Tuning a nanobody against a PIN domain protein

The target was a PIN domain-containing protein from Bacteroidota.

Target sequence: MAFKVFCDANFLLDLTLKRAAFSDVSIVMQAAINRDIEACTTPAILHIASYFLAKAHNSATAKAIIRALLNDVTIIDCSHATAVVAVNSAITDVEDALQYYSALAHNVDYFISGDAGLKKVALPQLPVLTAKALLPLLP

Starting nanobody, numbered sequentially along the chain: QVQLVESGGGLVQPGRSLRLSCAASGYTIRYSYLAWYRQAPGKQRELVASIFFFGITDYADSVKGRFTISRDNGKNTVYLQMNSLKPEDTAVYYCNVQVHGYWGQGTQVTVSS

In silico complex, binder last:
Amino acid sequence: MAFKVFCDANFLLDLTLKRAAFSDVSIVMQAAINRDIEACTTPAILHIASYFLAKAHNSATAKAIIRALLNDVTIIDCSHATAVVAVNSAITDVEDALQYYSALAHNVDYFISGDAGLKKVALPQLPVLTAKALLPLLP
Amino acid sequence: QVQLVESGGGLVQPGRSLRLSCAASGYTIRYSYLAWYRQAPGKQRELVASIFFFGITDYADSVKGRFTISRDNGKNTVYLQMNSLKPEDTAVYYCNVQVHGYWGQGTQVTVSS
């Protein structure tokens, strides 16, 4: 059974702007293209990513990049109930809380992030891993 | 299994053109950093042209204005259009996917009278 991963804004930007983790995130994305794993994110993450992509290039290019990503990355939502749980959690950063609990509510298996603070408070059923740490777990 | 297969090389006279192709199989190039390298006899392999995710390109000074790298994600193929060829362009040309270290077997380009 293919496991499901959550891609945060840094994951997407490392991939699309060829940042320091590009090689690791590219391998993860190849697994998603091959359907060996399922990759997902939220509209809030796409919004953040599109802002930085438009800043690096222009709005038309950012839109084209997002269109390409949506071939391989699905969108999950954040319900009101999920948002209430998130803001009452141990995760101090509201953005991190909303993304983490949205991923949890959609049965995501791994949350891909380099945020040590988030990793420290992560629940056992949704571990937080860097893209590099995820590589040995790929099918 | 990942394979990169170059084609389009040959013997041509100076001033003529060639178009090299590199077809990828077992690997989808959509999010890749792709490059053409060349190696002349007795010389080190050198970067000729690179193309990133969106068609952002870079070229060696020696080929600027004469060579054009492009990609067709639908055909999973990268191209090198080589115009105004010079004897100095004689080399084996290699296709490369840098993030994964995949290389083609090379295609010979010979430019001579």

All structures and binding outcomes here were predicted by computer, and none was measured.

The first variant, R30Y, was predicted to be strongly deleterious compared with the starting design. In the nanobody's CDR1 loop, R30 had formed a salt bridge with the target's D72. Tyrosine has no positive charge to offer that aspartate, and the variant could not be placed on the target with confidence. The starting design remained the running best.

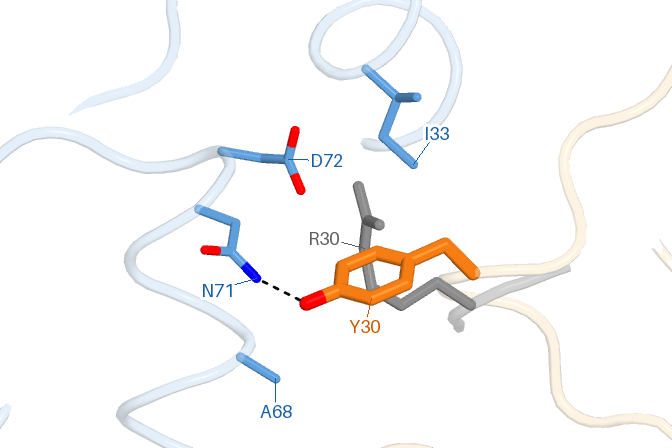
R30Y near the target's I33, A68, N71 and D72, with the old side chain in gray, the new one in orange and target residues in blue. These views use one predicted model apiece and draw its polar contacts as dashes; the text counts only contacts that most of the models share.

R30E, at the same position, was also predicted to be highly deleterious and was dropped. Glutamate reversed the charge, so the attraction to the target's D72 would be expected to turn into repulsion. Again, no reliable binding arrangement emerged.

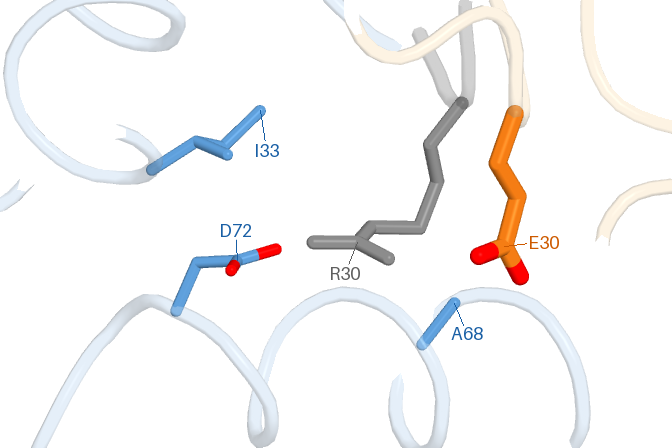
R30E laid onto the earlier design's pose, beside the target's I33, A68 and D72.

For Y31N+H100L, the prediction was deleterious. The nanobody's Y31, in CDR1, had nestled among the target's L15, M29, I33, L69 and D72, hydrogen bonding to D72 and the backbone of A68. H100, in CDR3, had rested against the target's I27. Tyrosine suits a greasy patch with a polar edge, and asparagine is probably too short and polar to replace it. However, the variant's placement was uncertain and the two mutations came together, so neither could be blamed alone. Both were discarded.

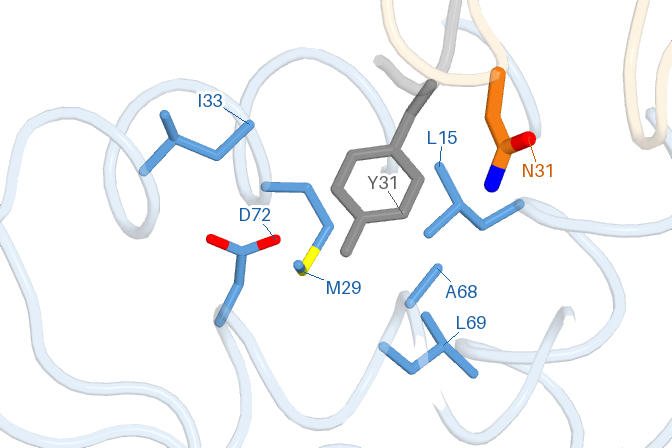
Y31N laid onto the earlier design's pose, among the target's L15, M29, I33, A68, L69 and D72.

Y33F+F52Y was predicted to be neutral. At CDR1 position 33, phenylalanine touched the target's K18 and F22 just as tyrosine had, suggesting that the ring mattered more than the hydroxyl. In CDR2, F52 had lain against the target's T16, L17, K18 and F22, whereas Y52 found no consistent partner. The contacts did not explain why that loss cost nothing overall. The running best was unchanged.

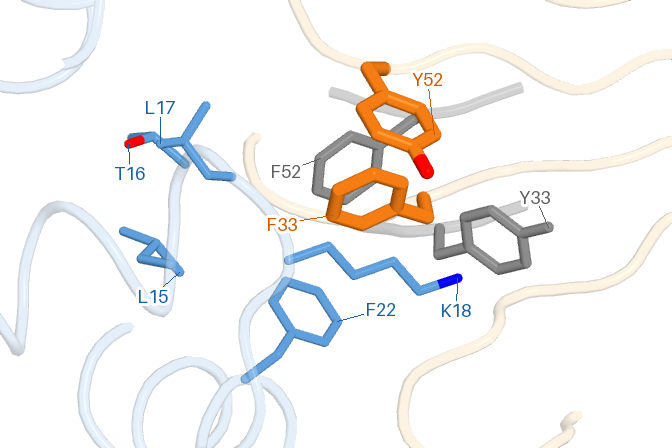
Y33F+F52Y beside the target's L15, T16, L17, K18 and F22.

The CDR3 mutation V99I came out neutral in the prediction and was not kept. Valine had touched the target's F22 and S23, and the slightly longer isoleucine met S26 instead. Both side chains are branched and hydrophobic, and one contact patch seemed about as useful as the other.

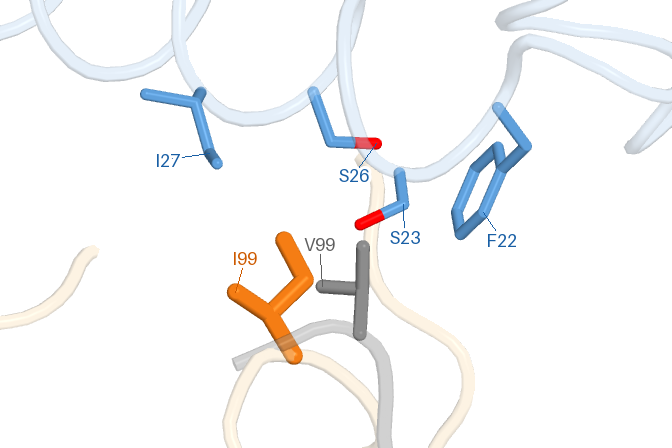
V99I with the target's F22, S23, S26 and I27.

T28N was predicted to be beneficial and became the running best. In CDR1, threonine had leaned on the target's I33. Asparagine preserved that contact, and its backbone added a hydrogen bond to the target's Q30. Since the bond came from the main chain, the mutation may have helped by letting the loop settle a little differently against the helix.

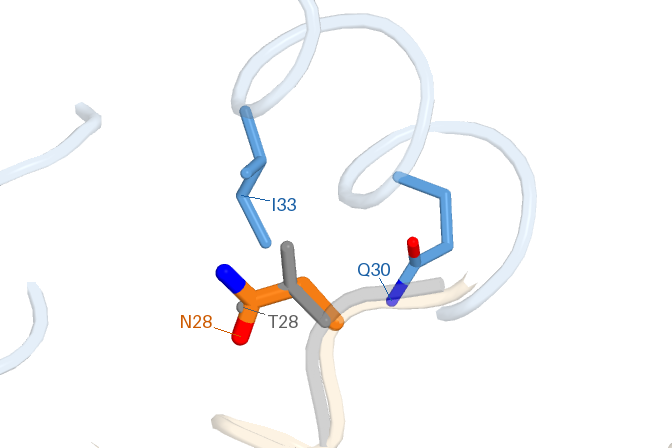
T28N next to the target's Q30 and I33.

On this new background, R30S was predicted to be severely deleterious and was rejected. Serine is short and uncharged, so it could not reproduce the arginine's salt bridge to the target's D72, and the model gave no trustworthy picture of the complex. With a large ring, an acid and a small polar group all faring badly, the lost charge pairing was the simplest common explanation.

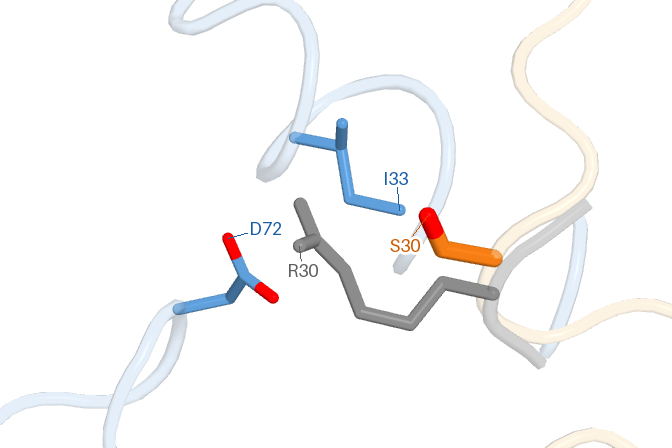
R30S with the target's I33 and D72.

The prediction for Y31S+F53H was strongly deleterious, and neither mutation was carried forward. Serine removed the ring that had filled the target's patch around L15, M29, I33 and L69, and it probably lacked the reach for tyrosine's hydrogen bonds to A68 and D72. In CDR2, histidine put a more polar ring where F53 had contacted the target's T16 and I65. Where this variant would sit was unclear. Both variants lacking Y31 had now lost ground, which pointed to that tyrosine, although each carried a second mutation.

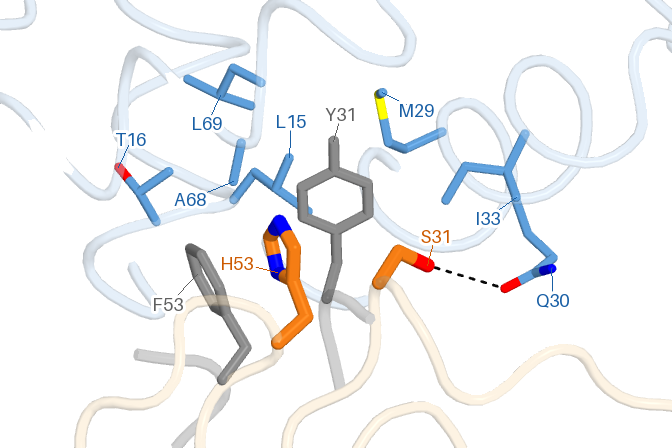
Y31S+F53H among the target's L15, T16, M29, Q30, I33, A68 and L69.

F52L was predicted to be neutral, leaving the running best in place. Leucine gave up the phenylalanine's contacts with the target's T16, L17, K18 and F22 without making lasting ones of its own. Elsewhere on the nanobody, Y33 gained a hydrogen bond to the backbone of the target's T16, V99 reached K18 and H100 reached S23. These gains may have offset the missing ring.

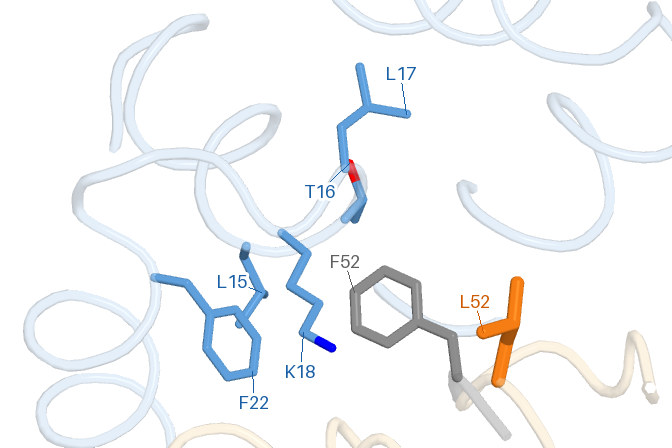
F52L beside the target's L15, T16, L17, K18 and F22.

Trimming a CDR2 side chain with F54A was likewise neutral in the prediction. F54 had spread across the target's H57, T61 and I65. Alanine retained only I65, while the nanobody's I56 picked up T61. A large ring thus appeared dispensable here, but removing it brought no gain, and F54 stayed.

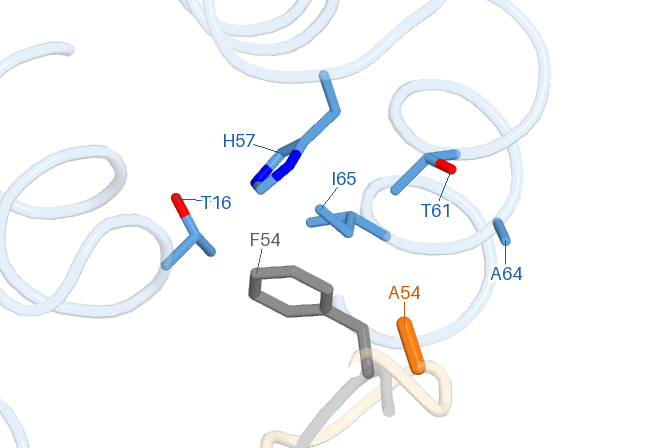
F54A near the target's T16, H57, T61, A64 and I65.

On its own, F52Y was predicted to be neutral and was not adopted. The tyrosine left the target's T16, L17, K18 and F22 and only grazed H57, perhaps because its hydroxyl did not fit the original spot. Meanwhile, the nanobody's H100 gained a hydrogen bond to the target's S26. As with leucine, the interface seemed able to adjust when position 52 disengaged.

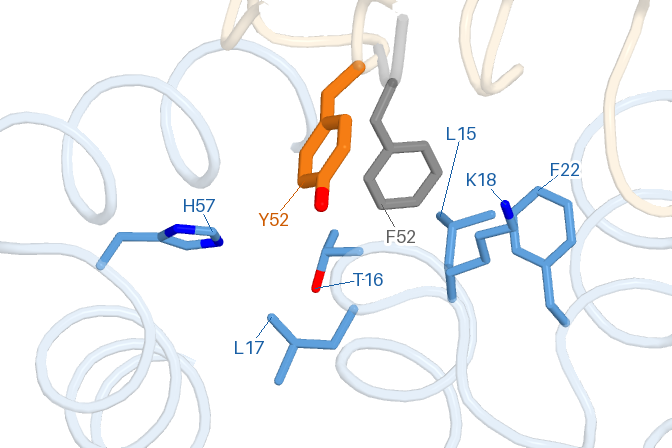
F52Y with the target's L15, T16, L17, K18, F22 and H57.

N28I+F52W had a deleterious predicted effect and was set aside. At nanobody position 28, isoleucine kept both the contact with the target's I33 and the backbone hydrogen bond to Q30, so that bond did not require asparagine. W52 lost the phenylalanine's contacts and found no stable replacement, although H100 gained contact with the target's S23 and a hydrogen bond to S26. Tryptophan may have been too bulky, but other substitutions had shed the same contacts harmlessly, and a cost from N28I could not be excluded.

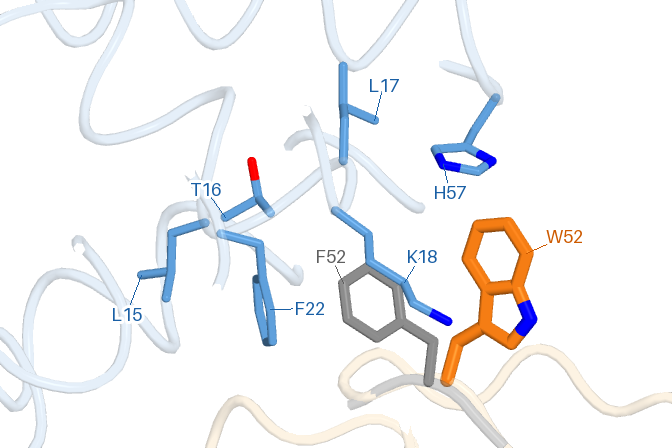
F52W near the target's L15, T16, L17, K18, F22 and H57.

Y33W+F54V was predicted to be beneficial, and both mutations joined T28N in the running best. The nanobody's Y33 had by then been touching only the target's K18, whereas the broader tryptophan covered F22 as well. V54 kept the target's I65 and released H57 and T61, much as alanine had. Elsewhere, the nanobody's H100 gained the target's S23, and F52 lost F22. A larger ring against the lysine chain and the phenylalanine could have helped, as could a compact hydrophobic group against I65, but neither mutation was tested alone.

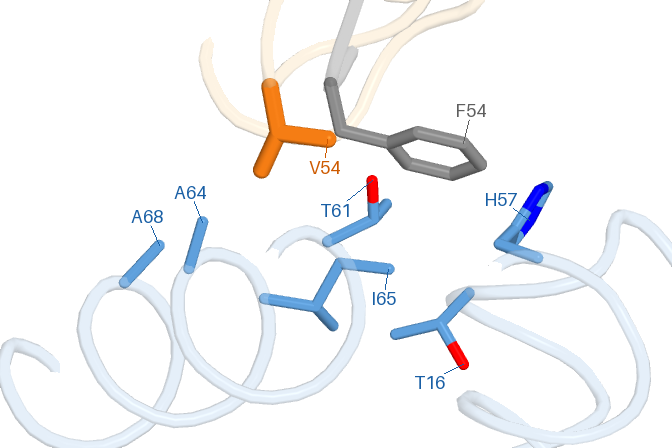
F54V beside the target's T16, H57, T61, A64, I65 and A68.

The CDR2 pair F52L+I56V was predicted to be deleterious and was not retained. F52 had been contacting the target's T16, while leucine only brushed H57. I56 had lightly touched the target's H57 and T61, and the shorter valine kept just a faint contact with T61. The nanobody's H100 gained a hydrogen bond to the target's S26. Shrinking both side chains may have left CDR2 with too little hold. F52L alone had been neutral, but on an earlier background, so the loss could not be pinned on I56V.

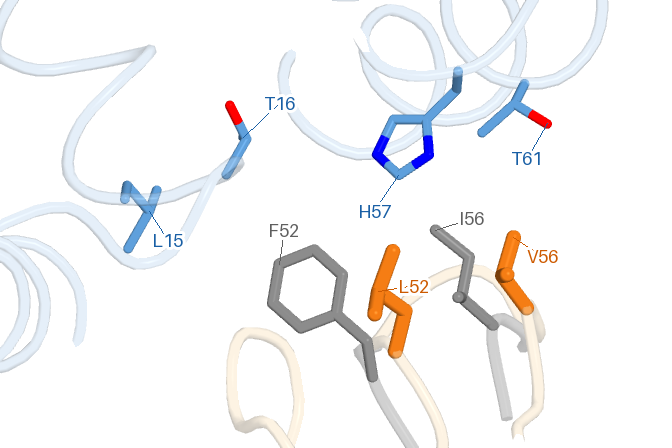
F52L+I56V with the target's L15, T16, H57 and T61.

With R30N, the predicted effect was strongly deleterious, and the arginine stayed. In the running best, R30 lay along the target's I33 and D72 in addition to forming its salt bridge. The shorter, uncharged asparagine made only glancing contact with the target's Q30, I33 and D72. A new hydrogen bond from the nanobody's H100 to the target's S26 evidently did not compensate. This again suggested a need for both reach and positive charge.

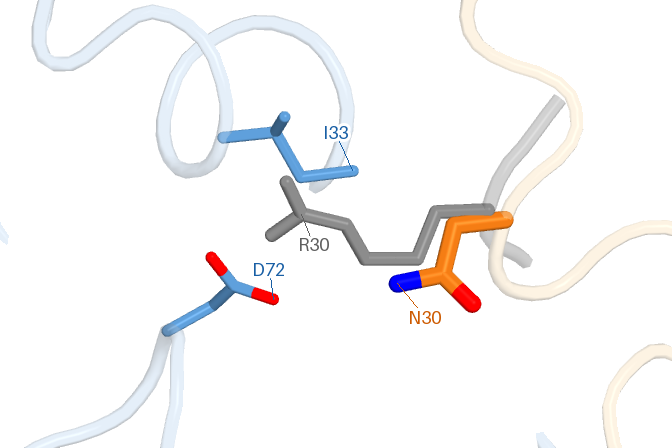
R30N next to the target's I33 and D72.

Y27W was predicted to be strongly beneficial and became the running best. The CDR1 tyrosine had touched only the target's Q30, whereas tryptophan extended to the target's I27, one helical turn away. Its larger ring system plausibly covered more of that hydrophobic side chain. Other parts of the nanobody also drew in: F52 regained the target's F22, and H100 contacted F22 and hydrogen bonded to the backbone of S23. Some of the benefit may therefore have come from better seating of the whole interface.

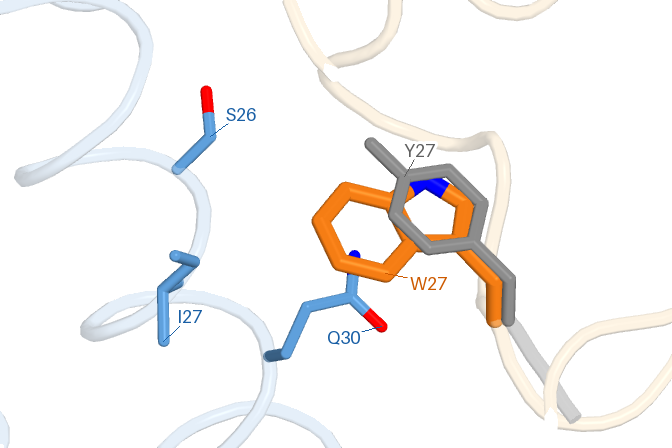
Y27W with the target's S26, I27 and Q30.

The best design overall was Y27W+T28N+Y33W+F54V. It had a confidently modelled interface and was predicted to bind far better than the starting nanobody.

Final sequence: QVQLVESGGGLVQPGRSLRLSCAASGWNIRYSWLAWYRQAPGKQRELVASIFFVGITDYADSVKGRFTISRDNGKNTVYLQMNSLKPEDTAVYYCNVQVHGYWGQGTQVTVSS

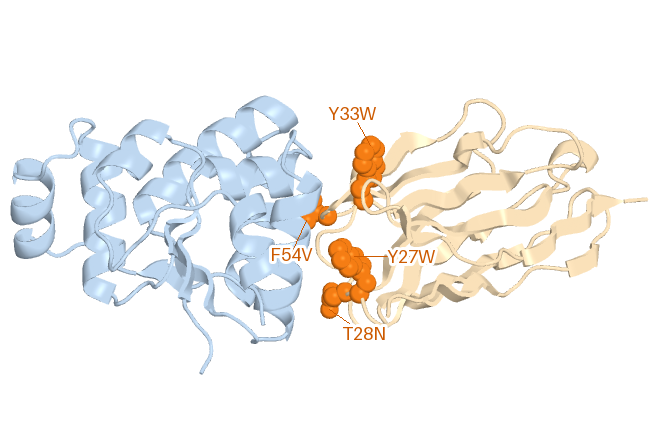
The final complex, with the target in pale blue, the nanobody in pale orange and the side chains that differ from the start as orange spheres.

Against this target, the predictions favored a binder anchored by CDR1. Position 30 called for a long, positively charged side chain to pair with the target's D72, and arginine far outperformed every replacement tried. Tyrosine at 31 appeared well matched to the hydrophobic patch of the target's L15, M29, I33 and L69, with hydrogen bonds to A68 and D72. Tryptophan was favored at 27, across the target's I27 and Q30, and asparagine at 28, beside Q30 and I33.

Around that anchor, the best design placed aromatic rings at nanobody positions 33 and 52, near the target's K18, with F52 also reaching T16 and F22. Its F53 met the target's A68, a small hydrophobic residue sufficed at 54 against I65, and V99 and H100 covered F22 and S23. Positions 52, 54 and 99 tolerated the single substitutions tried. The predictions argued most clearly against removing or reversing the charge at 30. With less certainty, because the mutations came in pairs, they also argued against a small polar residue at 31, isoleucine at 28 together with tryptophan at 52, and shrinking 52 and 56 at once.